# Nanobody edits at a site on DWA2

A loop tryptophan, with a second tryptophan close by on a strand, marks this site on the WD repeat-containing protein DWA2 from Arabidopsis thaliana. Around it lie tyrosines, charged side chains and small polar residues. The binder is a nanobody (VHH), and both chains are numbered sequentially, without an antibody numbering scheme.

Target sequence: MQGGSSGIGYGLKYQARCISDVKADRDHTSFLTGTLSLKEENEVHLLRLSSGGSELLCEGLFSHPNEIWDLASSPFDQRIFSTVFSTGDSYGAAIWQIPEPYGQSNSSTLECVASLDAHVGKINCVLWCPSGNSDKLISMDEQNLVFWSLDSSKKSAEVLSKESAGMRHSLSGGAWNPHDVNSVAATSESSIQFWDLRTMKKNNSIERAHVRNVDYNLKREHILVSADDESGIHLWDLRKTKFPVQELPGHTHWTWAVRCNPEYEELILSVGTDSAVNLWFASASSEHKTSESPVEASRQRVNPLLNSYTDYEDSVYGLAWSSREPWIFASLSYDGRVVIESVKPFLPRR

Starting nanobody: QLQLVESGGGLVQAGGSLRLSCTASGRTYAMGWFRQGPGKEREFVAWISGSGGSTYYADSVKGRFTISRDNAKNTLYLQMNSLKSEDTAVYYCAAEGYSYGLDYWGKGTRVTVSS

Co-folded model of the target and the binder:
């Protein structure tokens, strides 16, 4: 068992790209992850951090027929999650249910609750509505955004609306605004697009090439963080999107994912294809000091990088904070290695 | 559009060695080699992660072939040793695209192994 001196490890047998915290698990800090084997049958692992925090235990092992490219746990039901997958000939997305009893099953068969059958191309992500009602979903392929209503008890998903993002765009992902359930950010080759789900119209955009990932700050309702291939990590005040309010260096290769901490508004994690995880302190910068503040008290610019975790042997693609224990995060590298770390030494006061 | 250009193919005696290269016009994620022999379906040969940290091989080439990459040059390599006549094929470079999957393919480079 790895875990090394820096963290607690867990090994998947195959390549992997995705990991999600199980936000709805109120009893344990848990994660779901899935494999991306090109040659072998794929698996979903339900992982639980032990009560002492010393090891990561597999509480469920489930077969999945296809390569899993994205996975997201329902924020309101610990047994419900989505996968985006490849079927060799085509692409798919589905909603799955972990059988009872939750957290004590070893190798049960997942039940498919619904297939999200409104796409003709590669599906890049499924986003769950983060608040209010757990039955709303967004799925995206390269050209289209589809808004769904899920009824888990009736095992059905209904298309509420479907809209094209535009001919010259290739959508890659997005995030649902936790402060406005009618607003979704979608990333593309050329921009970050902001969609109003009531009208299914794009009502704003940030022009920026190759944005790979975005995340909303859960405590600062107007702050969005983006990662792009060209210039790293940017913080945006959505009230004034002409230019970012802060820039962070990101990684020495592509910054693959960026995640705002659910409790500590200043903490941001990023992962990259340079085999690193970086912890940033960003949103508490002194940019909004009054003009009368003594400038001489500022001795030099503060380095926003709090820590860099570099004990990985491959690109780090997966990243999830624990909502239950917000000082805990899980990372996932392509070789299937899950690592749990605590950021307690870096927590801001209050 | 990302472009992949293979080179290094040719005629080689059985038991010999050959090194294939694939140069990408920009940054790439995971990459690999596939091959198609005469009258056969295209088959997986080798795969390497974006960082180069993980490698994977088809059983038929394990121990004989080595995949590697140089990210500073956007170049993928396949070192082929102990070549057999069954290795005769057109070898294709493939790369993951922006989101996922194998979105980009080269035109191929021919390898012929004579006895």
């Amino acid at each position: 068992m790895q875990g090394g001196s820096s963290g607690i490890g867990y090994g998947l047998k195959y390549q992997a790209r995705c990991i999600s915290d199980v936000k709805a698990d109120r009893d344990h800090t848990s994660f779901l992850t899935g494999t991306l084997s090109l040659k072998e049958e794929n698996e979903v692992h339900l992982l639980r951090l032990s009560s002492g925090g010393s090891e990561l235990l597999c509480e469920g092992l489930f077969s999945h027929p296809n390569e899993i490219w994205d996975l997201a746990s329902s924020p309101f039901d610990q047994r419900i999650f989505s996968t985006v997958f490849s079927t060799g000939d085509s692409y798919g997305a589905a909603i799955w249910q972990i059988p009872e009893p939750y957290g004590q099953s070893n190798s049960s068969t997942l039940e498919c609750v619904a297939s999200l059958d409104a796409h003709v191309g590669k599906i890049n992500c499924v986003l769950w509505c983060p608040s209010g009602n757990s039955d709303k979903l967004i799925s995206m392929d390269e050209q289209n955004l589809v808004f769904w209503s899920l009824d888990s008890s009736k095992k059905s998903a209904e298309v509420l609306s479907k809209e094209s993002a535009g001919m010259r765009h290739s959508l890659s992902g997005g995030a649902w605004n936790p402060h406005d359930v009618n607003s979704v950010a979608a990333t593309s080759e050329s921009s970050i697009q902001f969609w109003d789900l009531r009208t299914m119209k794009k009502n704003n955009s940030i022009e920026r090439a190759h944005v790979r990932n975005v995340d909303y700050n859960l405590k600062r309702e107007h702050i969005l963080v983006s990662a792009d291939d060209e210039s790293g990590i940017h913080l945006w005040d959505l009230r004034k999107t002409k230019f970012p309010v802060q820039e962070l260096p990101g990684h020495t290769h592509w910054t693959w994912a960026v995640r705002c901490n659910p409790e500590y508004e200043e903490l941001i994690l990023s992962v990259g294809t340079d085999s690193a995880v970086n912890l940033w302190f960003a949103s508490a910068s002194s940019e909004h000091k009054t003009s009368e503040s003594p400038v001489e008290a500022s001795r030099q610019r503060v380095n926003p990088l709090l820590n860099s975790y570099t004990d990985y042997e491959d690109s780090v693609y997966g990243l999830a904070w624990s909502s239950r224990e917000p000082w805990i995060f899980a990372s996932l590298s392509y070789d299937g290695r899950v690592v749990i770390e605590s950021v307690k030494p870096f927590l801001p006061r209050r | 559009q990302l472009q992949l250009v293979e080179s290094g193919g040719g005629l080689v005696q059985a038991g010999g060695s050959l090194r294939l290269s694939c140069t990408a016009s920009g940054r790439t994620y995971a990459m690999g080699w596939f091959r198609q022999g005469p009258g056969k379906e295209r088959e997986f040969v080798a795969w390497i992660s974006g960082s180069g940290g993980s490698t994977y091989y088809a059983d038929s080439v394990k121990g004989r072939f080595t995949i590697s990459r140089d990210n500073a040059k956007n170049t993928l390599y396949l070192q082929m040793n102990s070549l057999k006549s069954e290795d005769t094929a057109v070898y294709y470079c493939a790369a993951e695209g922006y989101s996922y999957g194998l979105d980009y393919w080269g035109k191929g480079t021919r390898v012929t192994v004579s006895s």

Every structure and binding outcome described here is computed, not measured. Each step edits the reference, meaning the best design so far. The first reference is the starting nanobody, which has no reliably predicted position on DWA2.

## Step 1: Arg27Tyr, Tyr56Leu, Glu96Met

With tyrosine in place of Arg27, leucine in place of Tyr56 and methionine in place of Glu96, the nanobody scores as poorly as the reference. Neither design settles into a credible pose, so there are no contacts to compare. The edits are dropped.

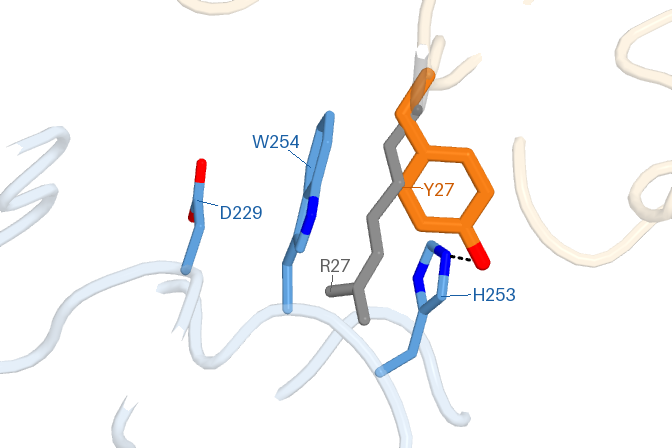
Tyrosine in place of Arg27 near target Asp229, His253 and Trp254, with the old side chain gray, the new one orange and target residues blue. The close-ups each come from a single predicted structure, whose polar contacts are dashed; some don't hold up in repeat predictions, and the text doesn't count them.

## Step 2: Tyr98Trp, Ser99Thr, Tyr104Ser

Tryptophan in place of Tyr98, threonine in place of Ser99 and serine in place of Tyr104 are together predicted to strengthen binding. A defined pose appears. Trp98 lies against target Ser172, Ser188, Glu189, His210, Val211 and Arg212, and its backbone hydrogen-bonds to that arginine. Thr99 hydrogen-bonds to target Lys122 and Asn124 and rests against Asn124 and Ser172, while Ser104 makes no lasting contact.

The broad indole ring plausibly anchors the loop, though its effect is not isolated. All three edits carry forward.

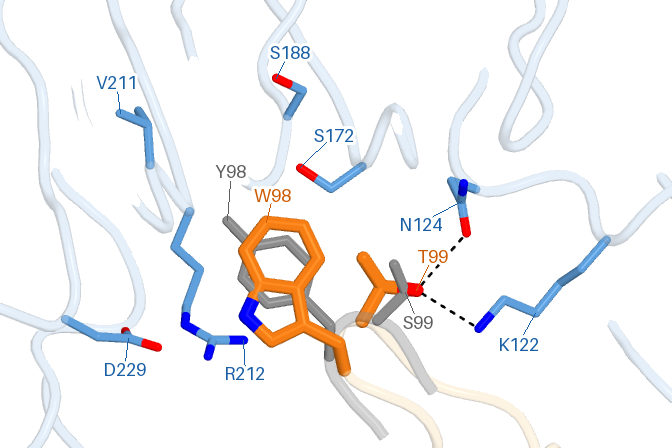
Tryptophan in place of Tyr98 and threonine in place of Ser99, with target Lys122, Asn124, Ser172 and Arg212.

## Step 3: Thr99Ser, Leu102Met, Ser104Val

A design with serine in place of Thr99, methionine in place of Leu102 and valine in place of Ser104 scores far below the reference. Its placement becomes uncertain. Of the old residues, Thr99 is the most engaged, since Leu102 only grazes target Trp69 and Tyr91, but any of the edits could contribute. None is kept.

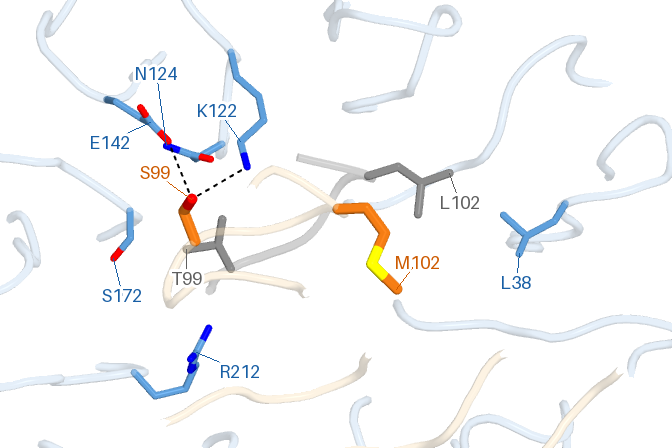
Serine in place of Thr99 and methionine in place of Leu102, with target Leu38, Lys122 and Asn124.

## Step 4: Ala30Asp, Trp47Ser, Thr99Asn

Aspartate in place of Ala30, serine in place of Trp47 and asparagine in place of Thr99 are predicted to weaken binding greatly. In the reference, Ala30 brushes target Tyr334, while Trp47 hydrogen-bonds to that tyrosine and leans on target Leu38. No dependable pose survives, perhaps because the supports at 47 and 99 change at once. The reference stands.

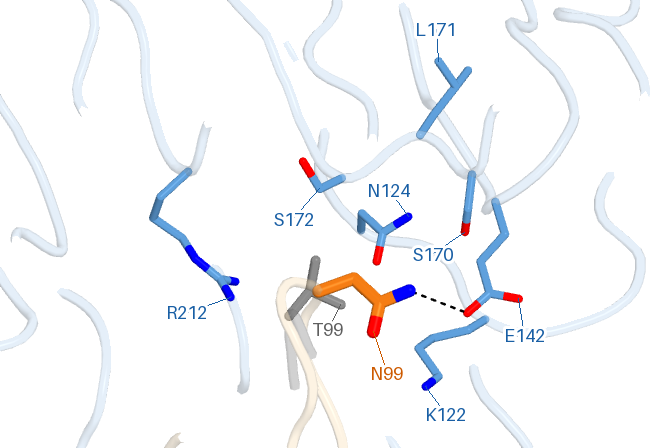
Asparagine in place of Thr99, with target Lys122, Asn124 and Glu142.

## Step 5: Thr99Ser

With serine in place of Thr99 as its only edit, the nanobody is predicted to bind worse. Serine keeps the hydroxyl but lacks the methyl group, and the pose is no longer well defined. In this background, threonine's branch probably helps seat the loop against target Asn124 and Ser172. Thr99 stays.

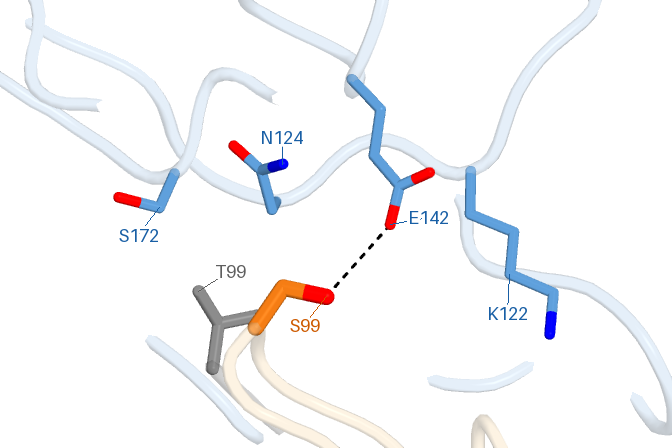
Serine in place of Thr99, with target Lys122, Asn124, Glu142 and Ser172.

## Step 6: Trp47Tyr, Thr99Ser

Pairing tyrosine in place of Trp47 with serine in place of Thr99 gives a design that scores below the reference. Without a trustworthy pose, it is unclear whether tyrosine can inherit the contacts with target Leu38 and Tyr334. The serine edit alone could explain the decline, and both are discarded.

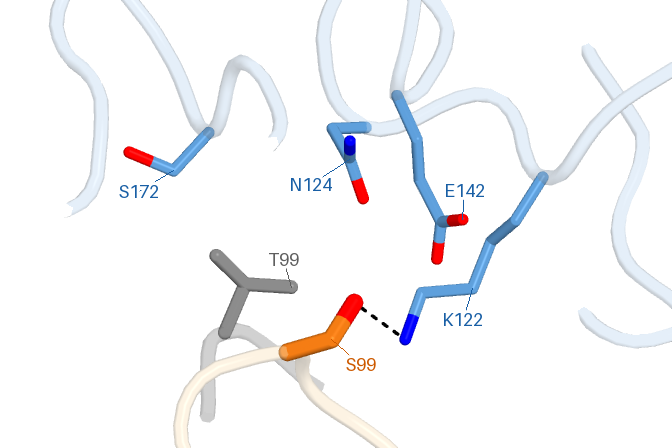
Serine in place of Thr99 beside target Lys122, Asn124 and Ser172.

## Step 7: Trp47Ser, Thr99Arg

Serine in place of Trp47 and arginine in place of Thr99 are predicted to weaken binding. The nanobody again lacks a clear position. A long cation may fit badly where threonine bonds to target Lys122, itself positive, but the loss of the Trp47 ring confounds that reading. Neither edit is retained.

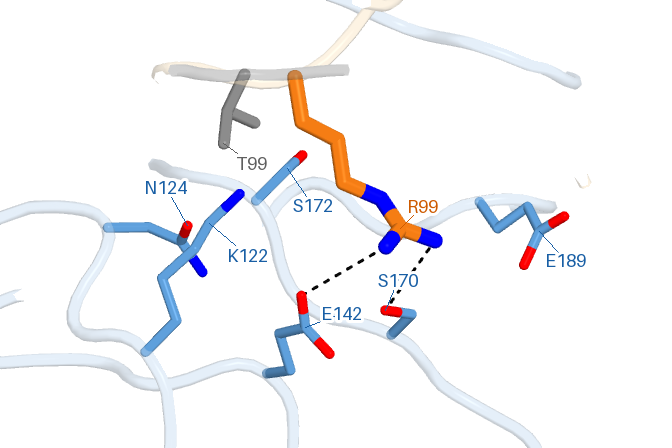
Arginine in place of Thr99, with target Lys122, Glu142 and Glu189.

## Step 8: Ala30Glu, Gly50Pro, Thr99Ser

With glutamate in place of Ala30, proline in place of Gly50 and serine in place of Thr99, the design is predicted to bind far better. Glu30 reaches further than alanine, hydrogen-bonding to target Tyr317 and lying against Tyr317 and Tyr334, despite the like charge of nearby target Asp314. Pro50 meets target Trp254 and Thr273, where glycine has no stable contact. Ser99 hydrogen-bonds to target Asn124 and Glu142.

Elsewhere, binder Ser51 gains contact with target His253 and a hydrogen bond to the Thr273 backbone, and binder Ser54 bonds to the backbone of target Glu313. Binder Trp47 loses its Leu38 contact and Tyr334 hydrogen bond, and binder Ser49 loses its bond to Asp314.

Since serine at 99 is unfavorable alone, the gain probably comes from Glu30, Pro50 or both, whose added support may make threonine dispensable. All three edits enter the reference.

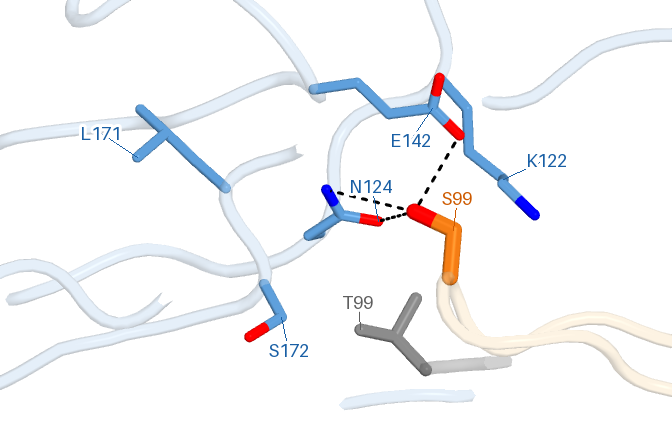
Serine in place of Thr99 among target Lys122, Asn124, Glu142 and Leu171.

## Step 9: Trp47Ser, Ser54Thr

The variant with serine in place of Trp47 and threonine in place of Ser54 scores slightly below the reference. Thr54 reproduces serine's contacts with target Glu313 and Asp314. Position 47 no longer touches target Tyr334, and binder Glu30 stops resting on target Tyr317, which may explain the small cost. The edits are set aside.

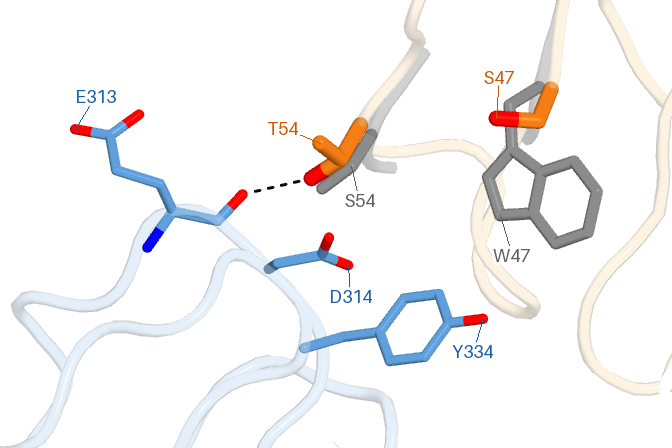
Threonine in place of Ser54 and serine in place of Trp47, with target Glu313, Asp314 and Tyr334.

## Step 10: Trp47Ser, Ala95Arg

Serine in place of Trp47 and arginine in place of Ala95 are predicted to weaken binding sharply. Neither new side chain holds the target. Packing is lost against target Tyr334, Tyr317 and Ile123, while binder Arg27, Ser54 and Tyr56 gain contacts.

These shifts do not explain so large a fall. Because step 9 shares Ser47 at little cost, Arg95 is the likelier cause, perhaps by crowding the base of the loop that carries Trp98. The reference is unchanged.

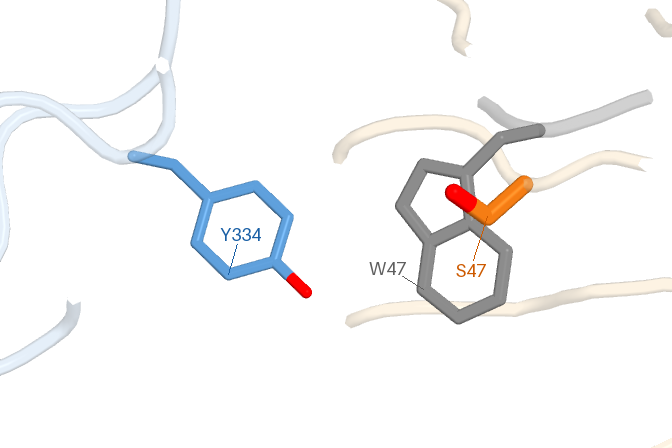
Serine in place of Trp47, with target Tyr334.

## Step 11: Trp47Ser, Ser49Asn

With serine in place of Trp47 and asparagine in place of Ser49, the nanobody scores slightly above the reference. Ser49 only skims target Asp314 and Ser315, whereas the longer amide hydrogen-bonds to both. Binder Asn71 also gains a bond to target His253.

These bonds appear to outweigh the packing lost between binder position 47 and target Tyr334, binder Glu30 and target Tyr317, and binder Tyr100 and target Asn124. Both edits carry forward.

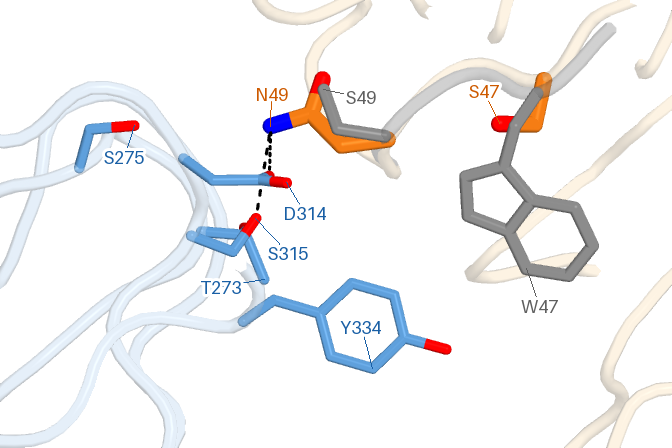
Asparagine in place of Ser49 and serine in place of Trp47, with target Asp314, Ser315 and Tyr334.

## Step 12: Ser47Ala, Asn49Ser

Alanine in place of Ser47 and serine in place of Asn49 are predicted to weaken binding slightly. Neither small residue at 47 engages DWA2, so the lost hydrogen bonds from position 49 to target Asp314 and Ser315 are the more plausible cause. Ser47 and Asn49 remain.

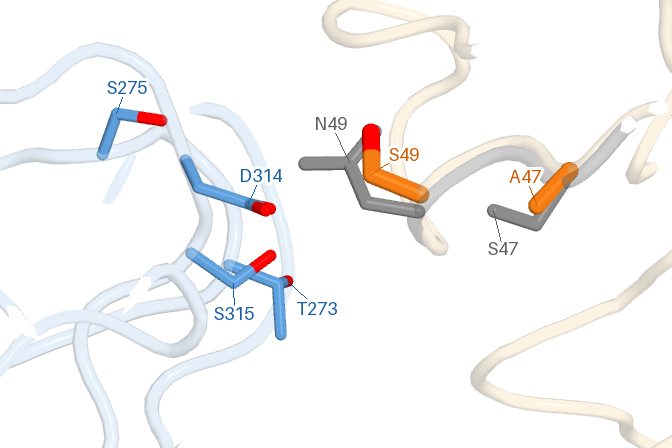
Serine in place of Asn49 and alanine in place of Ser47, with target Asp314 and Ser315.

## Step 13: Ser99Asn, Ser104Tyr

Given asparagine in place of Ser99 and tyrosine in place of Ser104, the design is predicted to bind worse. Asn99 keeps serine's hydrogen bond to target Asn124 and adds others to Glu142 and Ser170, while position 104 stays off the interface. Binder Arg27, Trp98 and Tyr100 also pick up contacts.

However, Tyr100 loses its packing against target Val84 and Lys122, and binder Asn71 loses its bond to His253. The larger residue at 99 may gain polar contacts at the expense of its neighbor's fit, though an effect of Tyr104 cannot be excluded. Both edits are dropped.

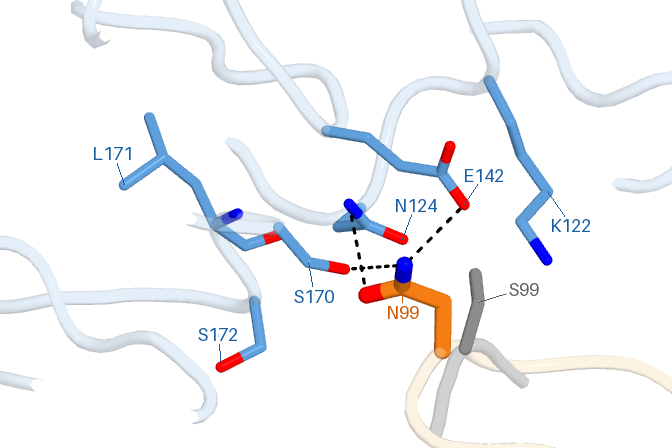
Asparagine in place of Ser99, with target Asn124, Glu142 and Ser170.

## Step 14: Asn49Ser, Ser99Thr

A design with serine in place of Asn49 and threonine in place of Ser99 scores about level with the reference. Position 49 gives up its hydrogen bonds, and position 99 switches partner from target Asn124 to Glu142. Binder Arg27 shifts from target His210 to Asp229, and binder Tyr29 settles against target Arg212 and Asp229. Gains and losses seem to cancel, and the reference is kept.

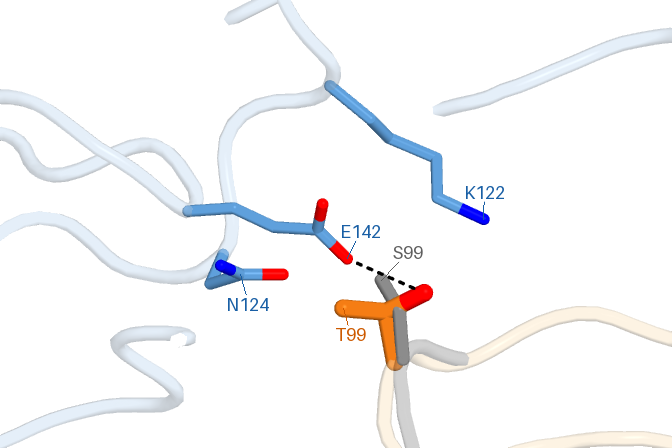
Threonine in place of Ser99, with target Lys122, Asn124 and Glu142.

## Step 15: Asn49Ser, Leu102Phe

Serine in place of Asn49 and phenylalanine in place of Leu102 are predicted to weaken binding. The bonds from position 49 disappear again, and Phe102 only grazes target Tyr334, a small advance on the unengaged leucine. Binder Tyr56 loses its packing against target Asp314. Hydrogen bonds also move, that of Ser99 from target Asn124 to Glu142, and that of the Tyr100 backbone from target Lys122 to Tyr91. The bulkier ring may displace the loop, and neither edit is adopted.

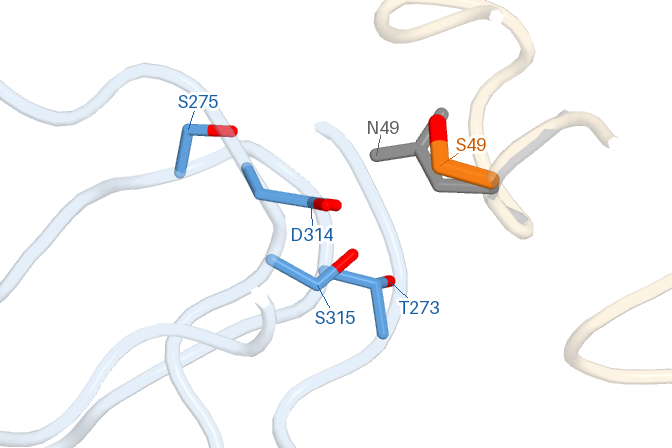
Serine in place of Asn49, with target Thr273, Ser275, Asp314 and Ser315.

## The resulting design

The best design overall comes from step 11 and is predicted to bind far better than the start, with a confidently modelled interface. It differs from the start by Glu30, Ser47, Asn49, Pro50, Trp98 and Ser104.

Final nanobody: QLQLVESGGGLVQAGGSLRLSCTASGRTYEMGWFRQGPGKEREFVASINPSGGSTYYADSVKGRFTISRDNAKNTLYLQMNSLKSEDTAVYYCAAEGWSYGLDSWGKGTRVTVSS

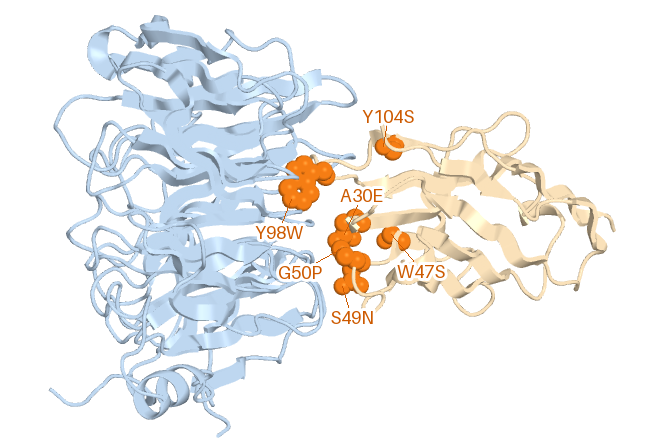
The whole final complex, with DWA2 pale blue, the nanobody pale orange and side chains that differ from the start as orange spheres.

## What DWA2 wants from a binder

The predictions favor a large aromatic at binder position 98, lying against target His210, Val211 and Arg212, with binder Tyr100 against target Trp69, Val84, Lys122 and Ile123. They also favor glutamate at 30, reaching target Tyr317, together with proline at 50 against target Trp254. Asparagine at 49 appears to add a little through target Asp314 and Ser315. Each favored edit arrives with others, so individual credit remains an inference.

Unchanged residues supply modelled salt bridges: binder Arg27 with target Asp229 and Glu230, binder Glu96 with target Arg17, and binder Asp103 with target Lys122.

At 99, the predictions favor a small hydroxyl side chain: threonine while the interface is sparse, and apparently either serine or threonine once Glu30 and Pro50 are present. Position 47 can then be small, at least alongside Asn49. Designs with asparagine or arginine at 99, arginine at 95, or methionine or phenylalanine at 102 all score below their references, so these are best avoided, although none is tested alone. Extra hydrogen bonds do not by themselves ensure stronger predicted binding when neighboring packing is lost.